W106 is the residue to look at first on this target. It sits in a strand beside L99 and I108, and it offers a binder both a broad aromatic face and a polar ring nitrogen. The target is a bacterial SnoaL-like domain-containing protein, a family that typically folds as a curved sheet packed against helices. Around W106, the site is mostly greasy (M17, L20, L45, F55, F57, V62, V64), with a few charges such as D13, E14 and E75 mixed in. Every structure and binding effect below is a computed estimate, and only experiments could confirm it.

Target sequence: MLVAYREALVARDEAAMRALFRADSLVFENGKAEGSFAQYMEHHLGPELGEITEFTFSNPTVNVRMAGHVALGHETYRYRIALTDGRVIERDGVATSVLTHEDGVWKIVQYHSSSRAPRPN

The binder is a 66-residue, three-helix miniprotein. Helix 1 lies along F57, P60 and V62, while helix 3 supplies most of the greasy contact. In the starting model, Q47 hydrogen-bonds to W106, Y14 to E75 and E7 to N63, and R32 forms a salt bridge with D13. This design is the first baseline.

Starting binder: SEEEEEEEEASRLYSEALEKFSENGGNPSAIRPLLRAWRESDNPEIQAVFVLVAMFIFMFSFSASS

The two are predicted to dock like this:
Amino acid sequence: MLVAYREALVARDEAAMRALFRADSLVFENGKAEGSFAQYMEHHLGPELGEITEFTFSNPTVNVRMAGHVALGHETYRYRIALTDGRVIERDGVATSVLTHEDGVWKIVQYHSSSRAPRPN
Amino acid sequence: SEEEEEEEEASRLYSEALEKFSENGGNPSAIRPLLRAWRESDNPEIQAVFVLVAMFIFMFSFSASS
Repeated sequence: MLVAYREALVARDEAAMRALFRADSLVFENGKAEGSFAQYMEHHLGPELGEITEFTFSNPTVNVRMAGHVALGHETYRYRIALTDGRVIERDGVATSVLTHEDGVWKIVQYHSSSRAPRPN
Repeated sequence: SEEEEEEEEASRLYSEALEKFSENGGNPSAIRPLLRAWRESDNPEIQAVFVLVAMFIFMFSFSASS
């Protein structure tokens, strides 16, 4: 029941996510060129959403610089994901992005993220 | 200065969305109405932040591996 509800939400959210990327977008992660977002989703789907028991962010920051119909973004954050099998993933992450404004909507054309083991402040 | 105010508002909304997502145990549906409102905002920085928040949350919801 709850799992089926979450799966329906995920499926709908996935279609909405695909709409936020241009078809020719490029995704890069941790030194890998992942191709378009559609290709990334086909190759990098992680654990099922029903397996996540905790997903939190600490110290998130974002900066977006507007240049006409182009936006340049960068983000920093710490995230923690706990899974039902007892694994805990905690990482310090950064991301940079390029967005373009087309037909009244912003779409991602390039996204690059990476993470490393959390560092003490 | 108007651009500085818009940037500060966008940054605050970004942090607020991630905090609200965290408070609800990492459930993207808890912030979907906020994301929809932001997509329809007249402020282009807020629109761009909406895209980044939506992408970020759903990508991490699909991928927990290194």

Trial 1 is A48->V, in the middle of helix 3. A48 only grazes V64, A71, L99 and W106. The interaction made by the A48->V variant is predicted to gain strength over the baseline, so V48 is carried forward. The valine now packs on all four of those residues. The likely reason is size: two extra methyl groups fill greasy space that alanine leaves open.

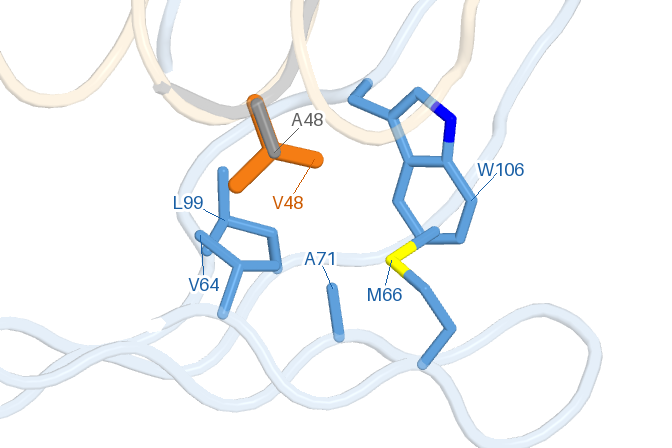
A48->V beside target residues V64, M66, A71, L99 and W106, with the old side chain gray, the new one orange and the target blue. These views use one predicted model apiece and draw its polar contacts as dashes; the discussion ignores those that don't recur across predictions.

Trial 2 is S15->L on helix 1, where the serine lightly brushes P60. The S15->L variant is predicted to keep its affinity, about level with the baseline, and S15 stays. The leucine does pack on P60, but M55 loses its contact with I108 elsewhere, which may offset the gain.

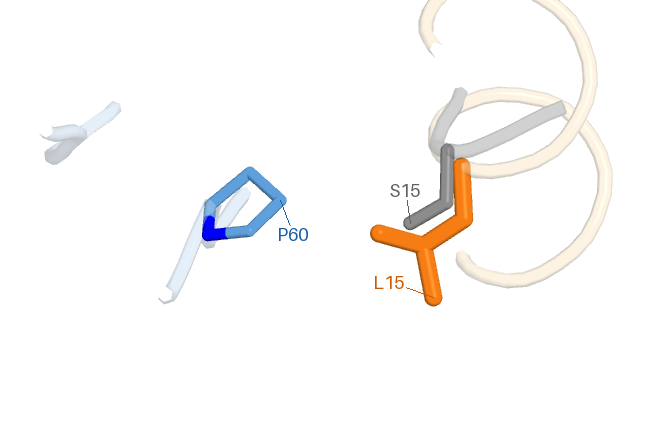
S15->L next to target residue P60.

Trial 3 is L52->M on helix 3, where the leucine packs on E75. Model says L52->M leaves the interface about as strong as before, so L52 stays. The methionine reaches V62, G73 and H74 as well as E75. Both side chains are greasy and similar in size, so a near tie is plausible.

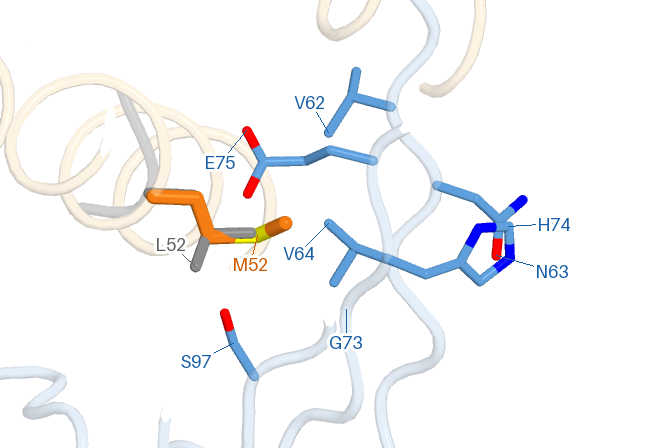
L52->M with target residues V62, N63, V64, G73, H74, E75 and S97.

Trial 4 is M59->F, near the end of helix 3. M59 packs on Y111 and S113. Carrying M59->F, the binder is probably a far stronger one than the baseline, and F59 is carried forward. The binder settles differently on the target, and the new ring packs on M17, L45, L49, I52 and F55. A likely reason is that a large aromatic suits this greasy pocket, though the shift changes other contacts too.

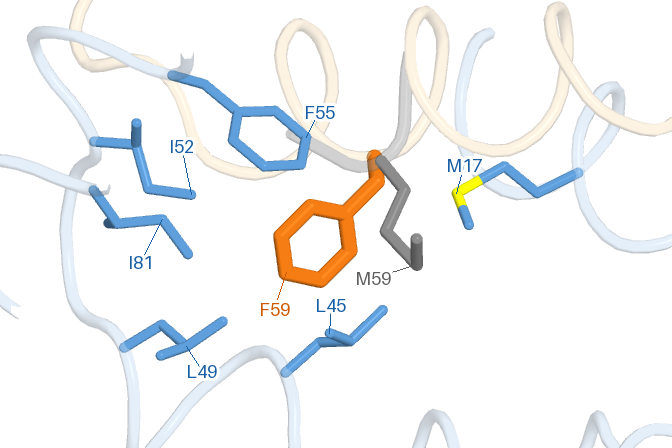
M59->F with target residues M17, L45, L49, I52, F55 and I81, the old binder laid onto the new pose.

Trial 5 is F62->L, one helical turn after position 58. F62 packs on V10, E14, M41 and L45. The interaction made by the F62->L variant is predicted to lose a great deal of strength against the baseline, so F62 stays. The leucine touches only M41, and the binder moves. The smaller side chain probably can't cover the same surface in this setting.

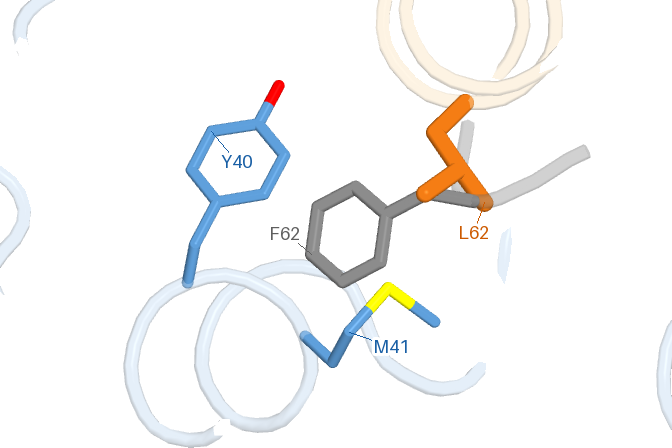
F62->L with target residues Y40 and M41, the old binder laid onto the new pose.

Trial 6 is V48->A, which undoes the first mutation in the present baseline. V48 packs on V64, M66, A71, L99 and W106. The V48->A variant is predicted to lose much of its affinity, so V48 stays. The alanine merely skims V64, A71, L99 and W106. As before, the simplest reading is that alanine is too small to fill this spot.

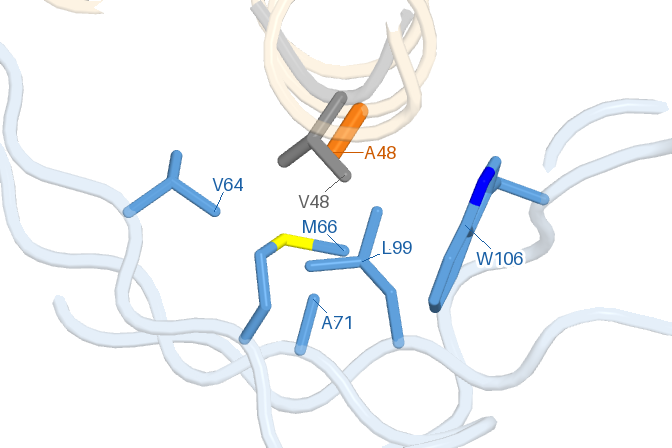
V48->A with target residues V64, M66, A71, L99 and W106.

Trial 7 is V49->A, right next door on helix 3. V49 makes only light contact with V62 and V64. Model says V49->A leaves the interface about as strong as it was, and V49 stays. The alanine has no lasting contact with the target, while E7 gains contacts with N63 and V64. V49 had little contact to lose, which probably explains the small effect.

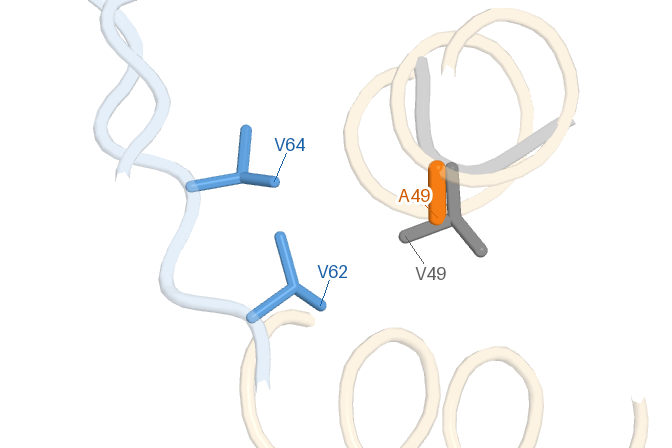
V49->A with target residues V62 and V64.

Trial 8 returns to position 62 with F62->V. The phenylalanine still packs on V10, E14, M41 and L45. Carrying F62->V, the binder is probably a far weaker one than the baseline, so F62 stays. The valine keeps only L45, and the binder shifts, losing the backbone hydrogen bond between G25 and the target's F55. Lost bulk is again the likely cause.

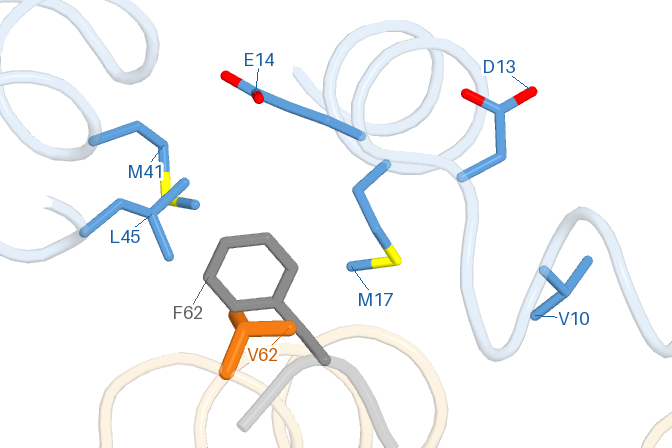
F62->V with target residues V10, D13, E14, M17, M41 and L45.

Trial 9 is S65->K, at the tail of helix 3, where the backbone of S65 hydrogen-bonds to R6. The interaction made by the S65->K variant is predicted to lose strength against the baseline, so S65 stays. The lysine packs on E48, a pairing of opposite charges that ought to help. But F56, F59 and F60 each lose a target contact (F55, M17 and E54 respectively), which may cost more than the lysine brings.

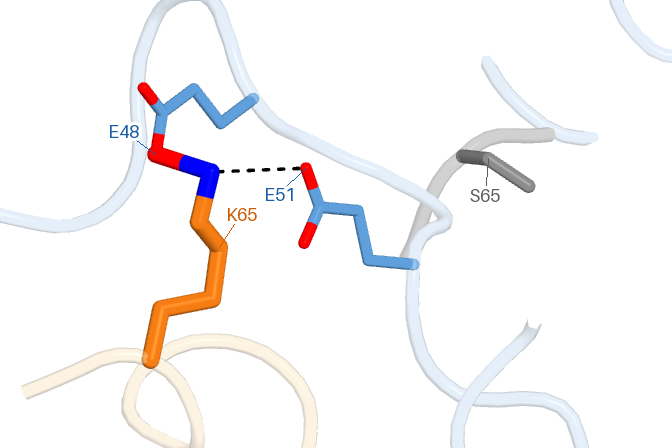
S65->K with target residues E48 and E51, the old binder laid onto the new pose.

Trial 10 is F62->A, the smallest side chain tried at this position, replacing the same contacts with V10, E14, M41 and L45. The F62->A variant is predicted to lose affinity by a wide margin, and F62 stays. The alanine holds on to nothing on the target, and the binder shifts. That fits the idea that this position needs some greasy bulk.

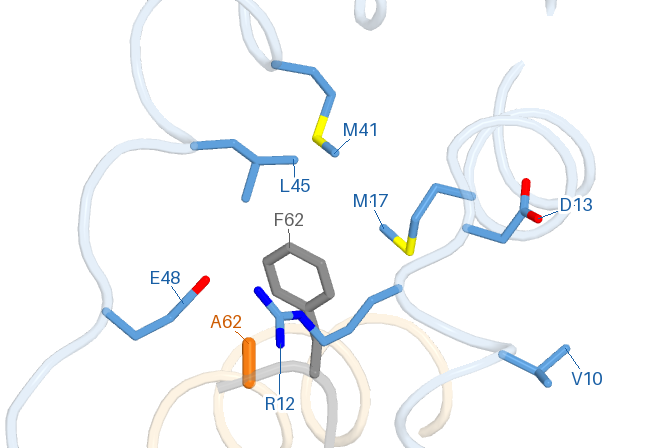
F62->A with target residues V10, R12, D13, M17, M41, L45 and E48.

Trial 11 is Q47->L on helix 3. Q47 both hydrogen-bonds to W106 and packs on it. Model says Q47->L weakens the interface severely, so Q47 stays. The leucine actually touches more of the target (L20, L99, W106 and K107), but it can't hydrogen-bond through its side chain. Losing that bond to W106 is the likely cost, along with helix 1 contacts at V62 and P60 that vanish as the binder moves.

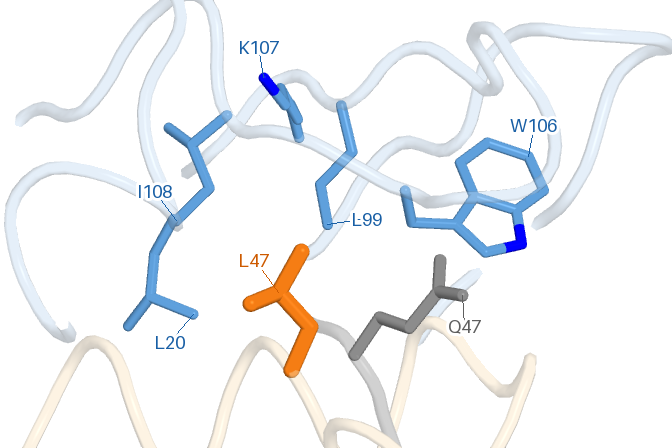
Q47->L with target residues L20, L99, W106, K107 and I108, the old binder laid onto the new pose.

Trial 12 is L18->A on helix 1, where the leucine packs on F57 and P60. Carrying L18->A, the binder is probably a far weaker one than the baseline, so L18 stays. The alanine still touches both residues, but with less greasy surface to offer, and the binder shifts. The smaller side chain is the likely reason.

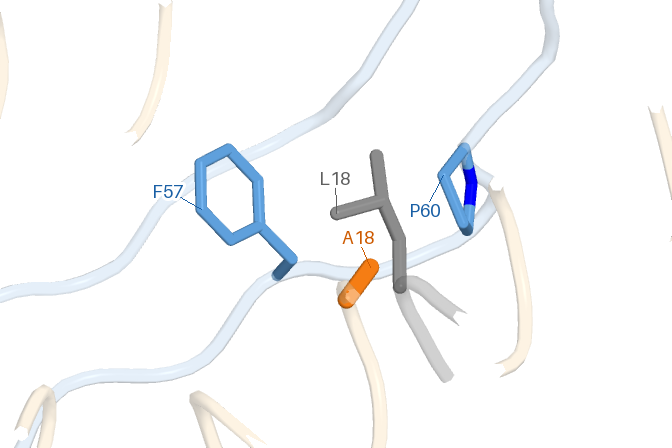
L18->A with target residues F57 and P60.

Trial 13 combines three mutations: N27->D in a loop, F62->L on helix 3 and S66->Q at the C-terminus. N27 has no lasting target contact, F62 packs on V10, E14, M41 and L45, and S66 just grazes R6. The interaction made by the triple variant is predicted to gain strength over the baseline, so all three are carried forward. L62 now packs on E14 and M17, Q66 lightly touches E51, and D27 still contacts nothing. F62->L alone was predicted to be harmful in this same background, so the leucine's effect depends on its company. The contacts don't show which partner matters.

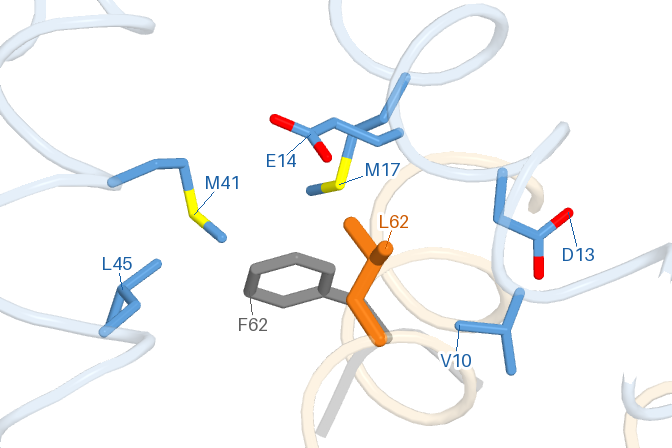
F62->L from the triple variant, with target residues V10, D13, E14, M17, M41 and L45.

Trial 14 is F60->L on helix 3, where F60 packs on I52, T53, E54 and F55. The F60->L variant is predicted to lose affinity, so F60 stays. The leucine packs on F55, F57 and Y79 instead, and the binder moves, giving up E7's hydrogen bond to N63 and S15's to the backbone of P60. A smaller, non-aromatic side chain probably doesn't hold the original arrangement.

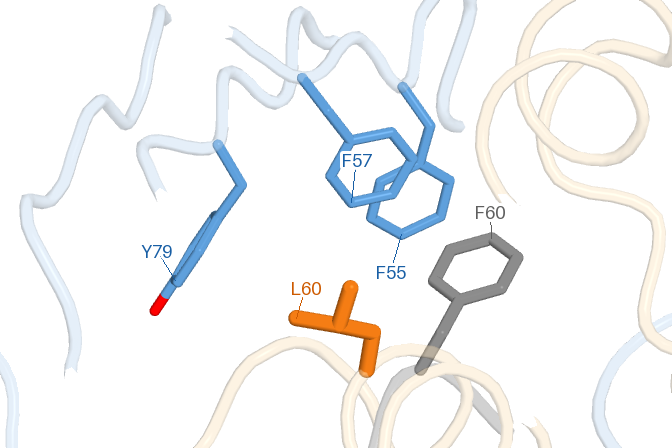
F60->L with target residues F55, F57 and Y79, the old binder laid onto the new pose.

Trial 15 makes three mutations at once: S11->W on helix 1, plus F56->L and F60->H on helix 3. S11 hydrogen-bonds to the backbone of V62, F56 packs on F55, F57 and Y77, and F60 packs on I52, T53, E54 and F55. Model says this trio weakens the interface severely, so none is kept. W11 only brushes V62, L56 keeps F57 and Y77, and H60 hydrogen-bonds to Y77 while packing on F55, F57 and Y79. The new bond evidently doesn't make up for the losses, but the blame can't be divided among the three.

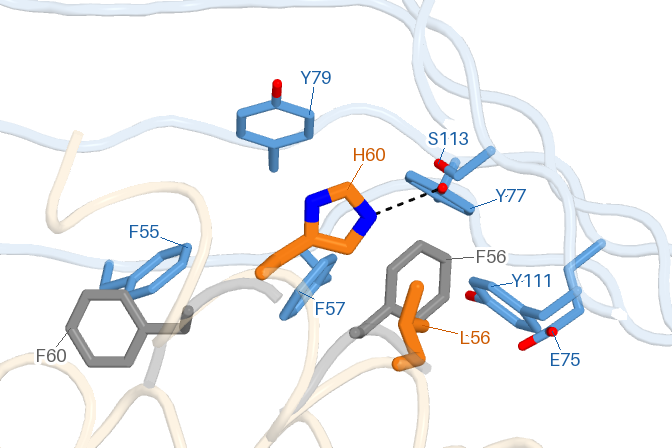
F60->H and F56->L with target residues F55, F57, E75, Y77, Y79, Y111 and S113, the old binder laid onto the new pose.

Trial 16 is E7->Q, near the start of helix 1, where E7 hydrogen-bonds to N63. Carrying E7->Q, the binder is probably a stronger one than the baseline, and Q7 is carried forward. The glutamine hydrogen-bonds to the backbone of V62 and V64 and packs on N63 and V64. A neutral amide likely suits this uncharged stretch of strand better than a negative charge does.

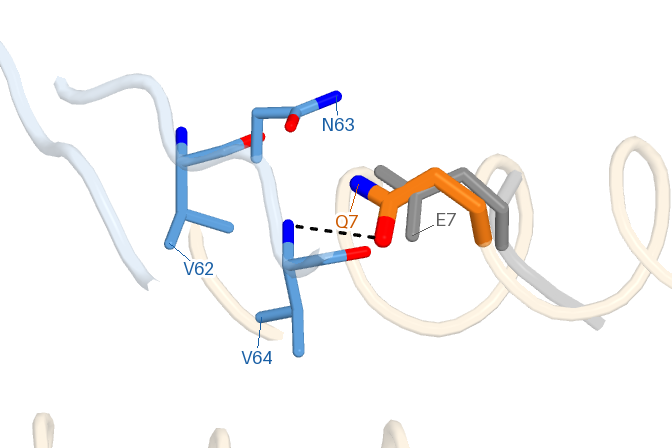
E7->Q with target residues V62, N63 and V64.

Trial 17 is G25->H, in the loop after helix 1, where G25 shares a backbone-to-backbone hydrogen bond with F55. The interaction made by the G25->H variant is predicted to lose a great deal of strength against the baseline, so G25 stays. The histidine only skims I52, T53 and F55, and the backbone bond is gone. Glycine has no side chain to get in the way, so added bulk is the probable problem.

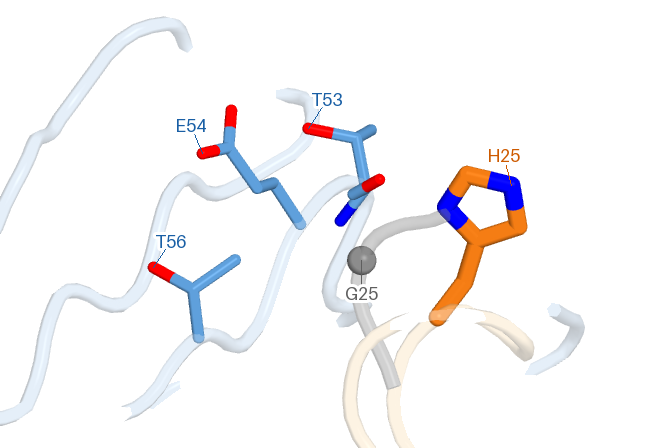
G25->H with target residues T53, E54 and T56.

Trial 18 is Q66->D at the C-terminus, where Q66 lightly touches R6. The Q66->D variant is predicted to lose much of its affinity, so Q66 stays. The aspartate packs on P47, and the binder shifts, dropping contacts between Q7 and V64, E19 and P60, and A54 and L20. A negative charge near R6 might have been expected to help, so the local contacts don't really explain the size of the drop.

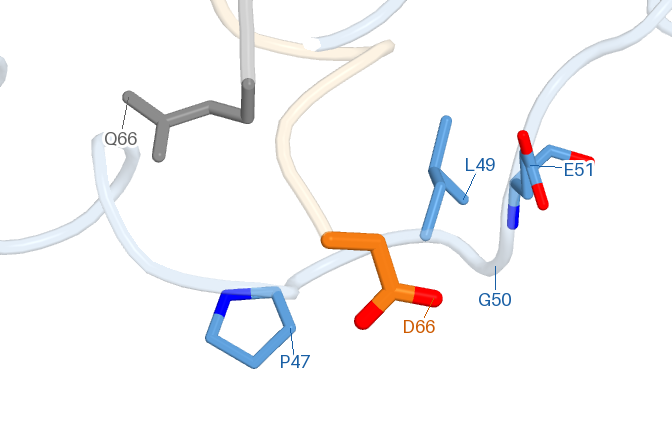
Q66->D with target residues P47, L49, G50 and E51, the old binder laid onto the new pose.

The best design overall is therefore the baseline from trial 16, carrying E7->Q, N27->D, A48->V, M59->F, F62->L and S66->Q. It is predicted to bind far more strongly than the starting binder.

Final binder: SEEEEEQEEASRLYSEALEKFSENGGDPSAIRPLLRAWRESDNPEIQVVFVLVAMFIFFFSLSASQ

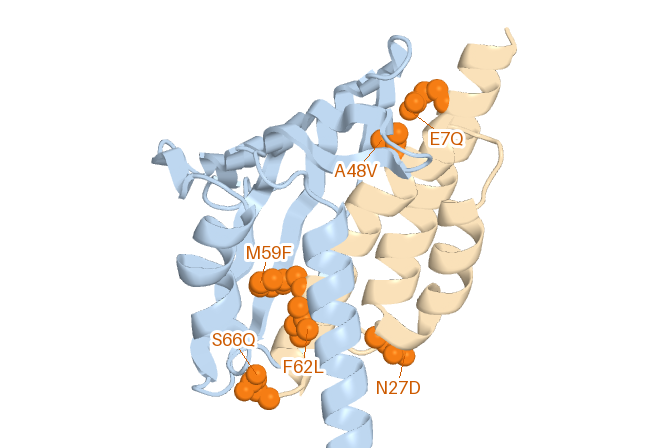
The whole final complex, with the target pale blue, the binder pale orange and the side chains that differ from the start shown as orange spheres.

So what does this target want? The predictions favor a helix 3 that is greasy but carefully sized. Position 48 wants valine rather than alanine against V64, A71, L99 and W106. Position 59 favors phenylalanine over methionine, in the pocket formed by M17, L45, L49, I52 and F55. Position 60 favors phenylalanine over leucine; histidine was tried there only alongside other changes. Position 47 should keep a glutamine that can both hydrogen-bond to W106 and pack on it, since extra greasy contact didn't compensate in the model.

On helix 1, keep leucine at 18 for F57 and P60, and a neutral glutamine at 7 for the V62 to V64 strand. Keep glycine at 25, where the backbone pairs with F55. Position 62 needs more caution: alanine, valine and leucine each looked much weaker alone, yet leucine worked in the model alongside D27 and Q66. Treat those three as a set.

Positions 15, 49 and 52 look tolerant of the single changes tried, so they are reasonable places to adjust other properties. Avoid trimming greasy side chains that are well packed, swapping the W106-bonding glutamine for a purely greasy residue, putting a side chain on G25, or assuming the C-terminal end is neutral ground: lysine at 65 and aspartate at 66 were both predicted to hurt.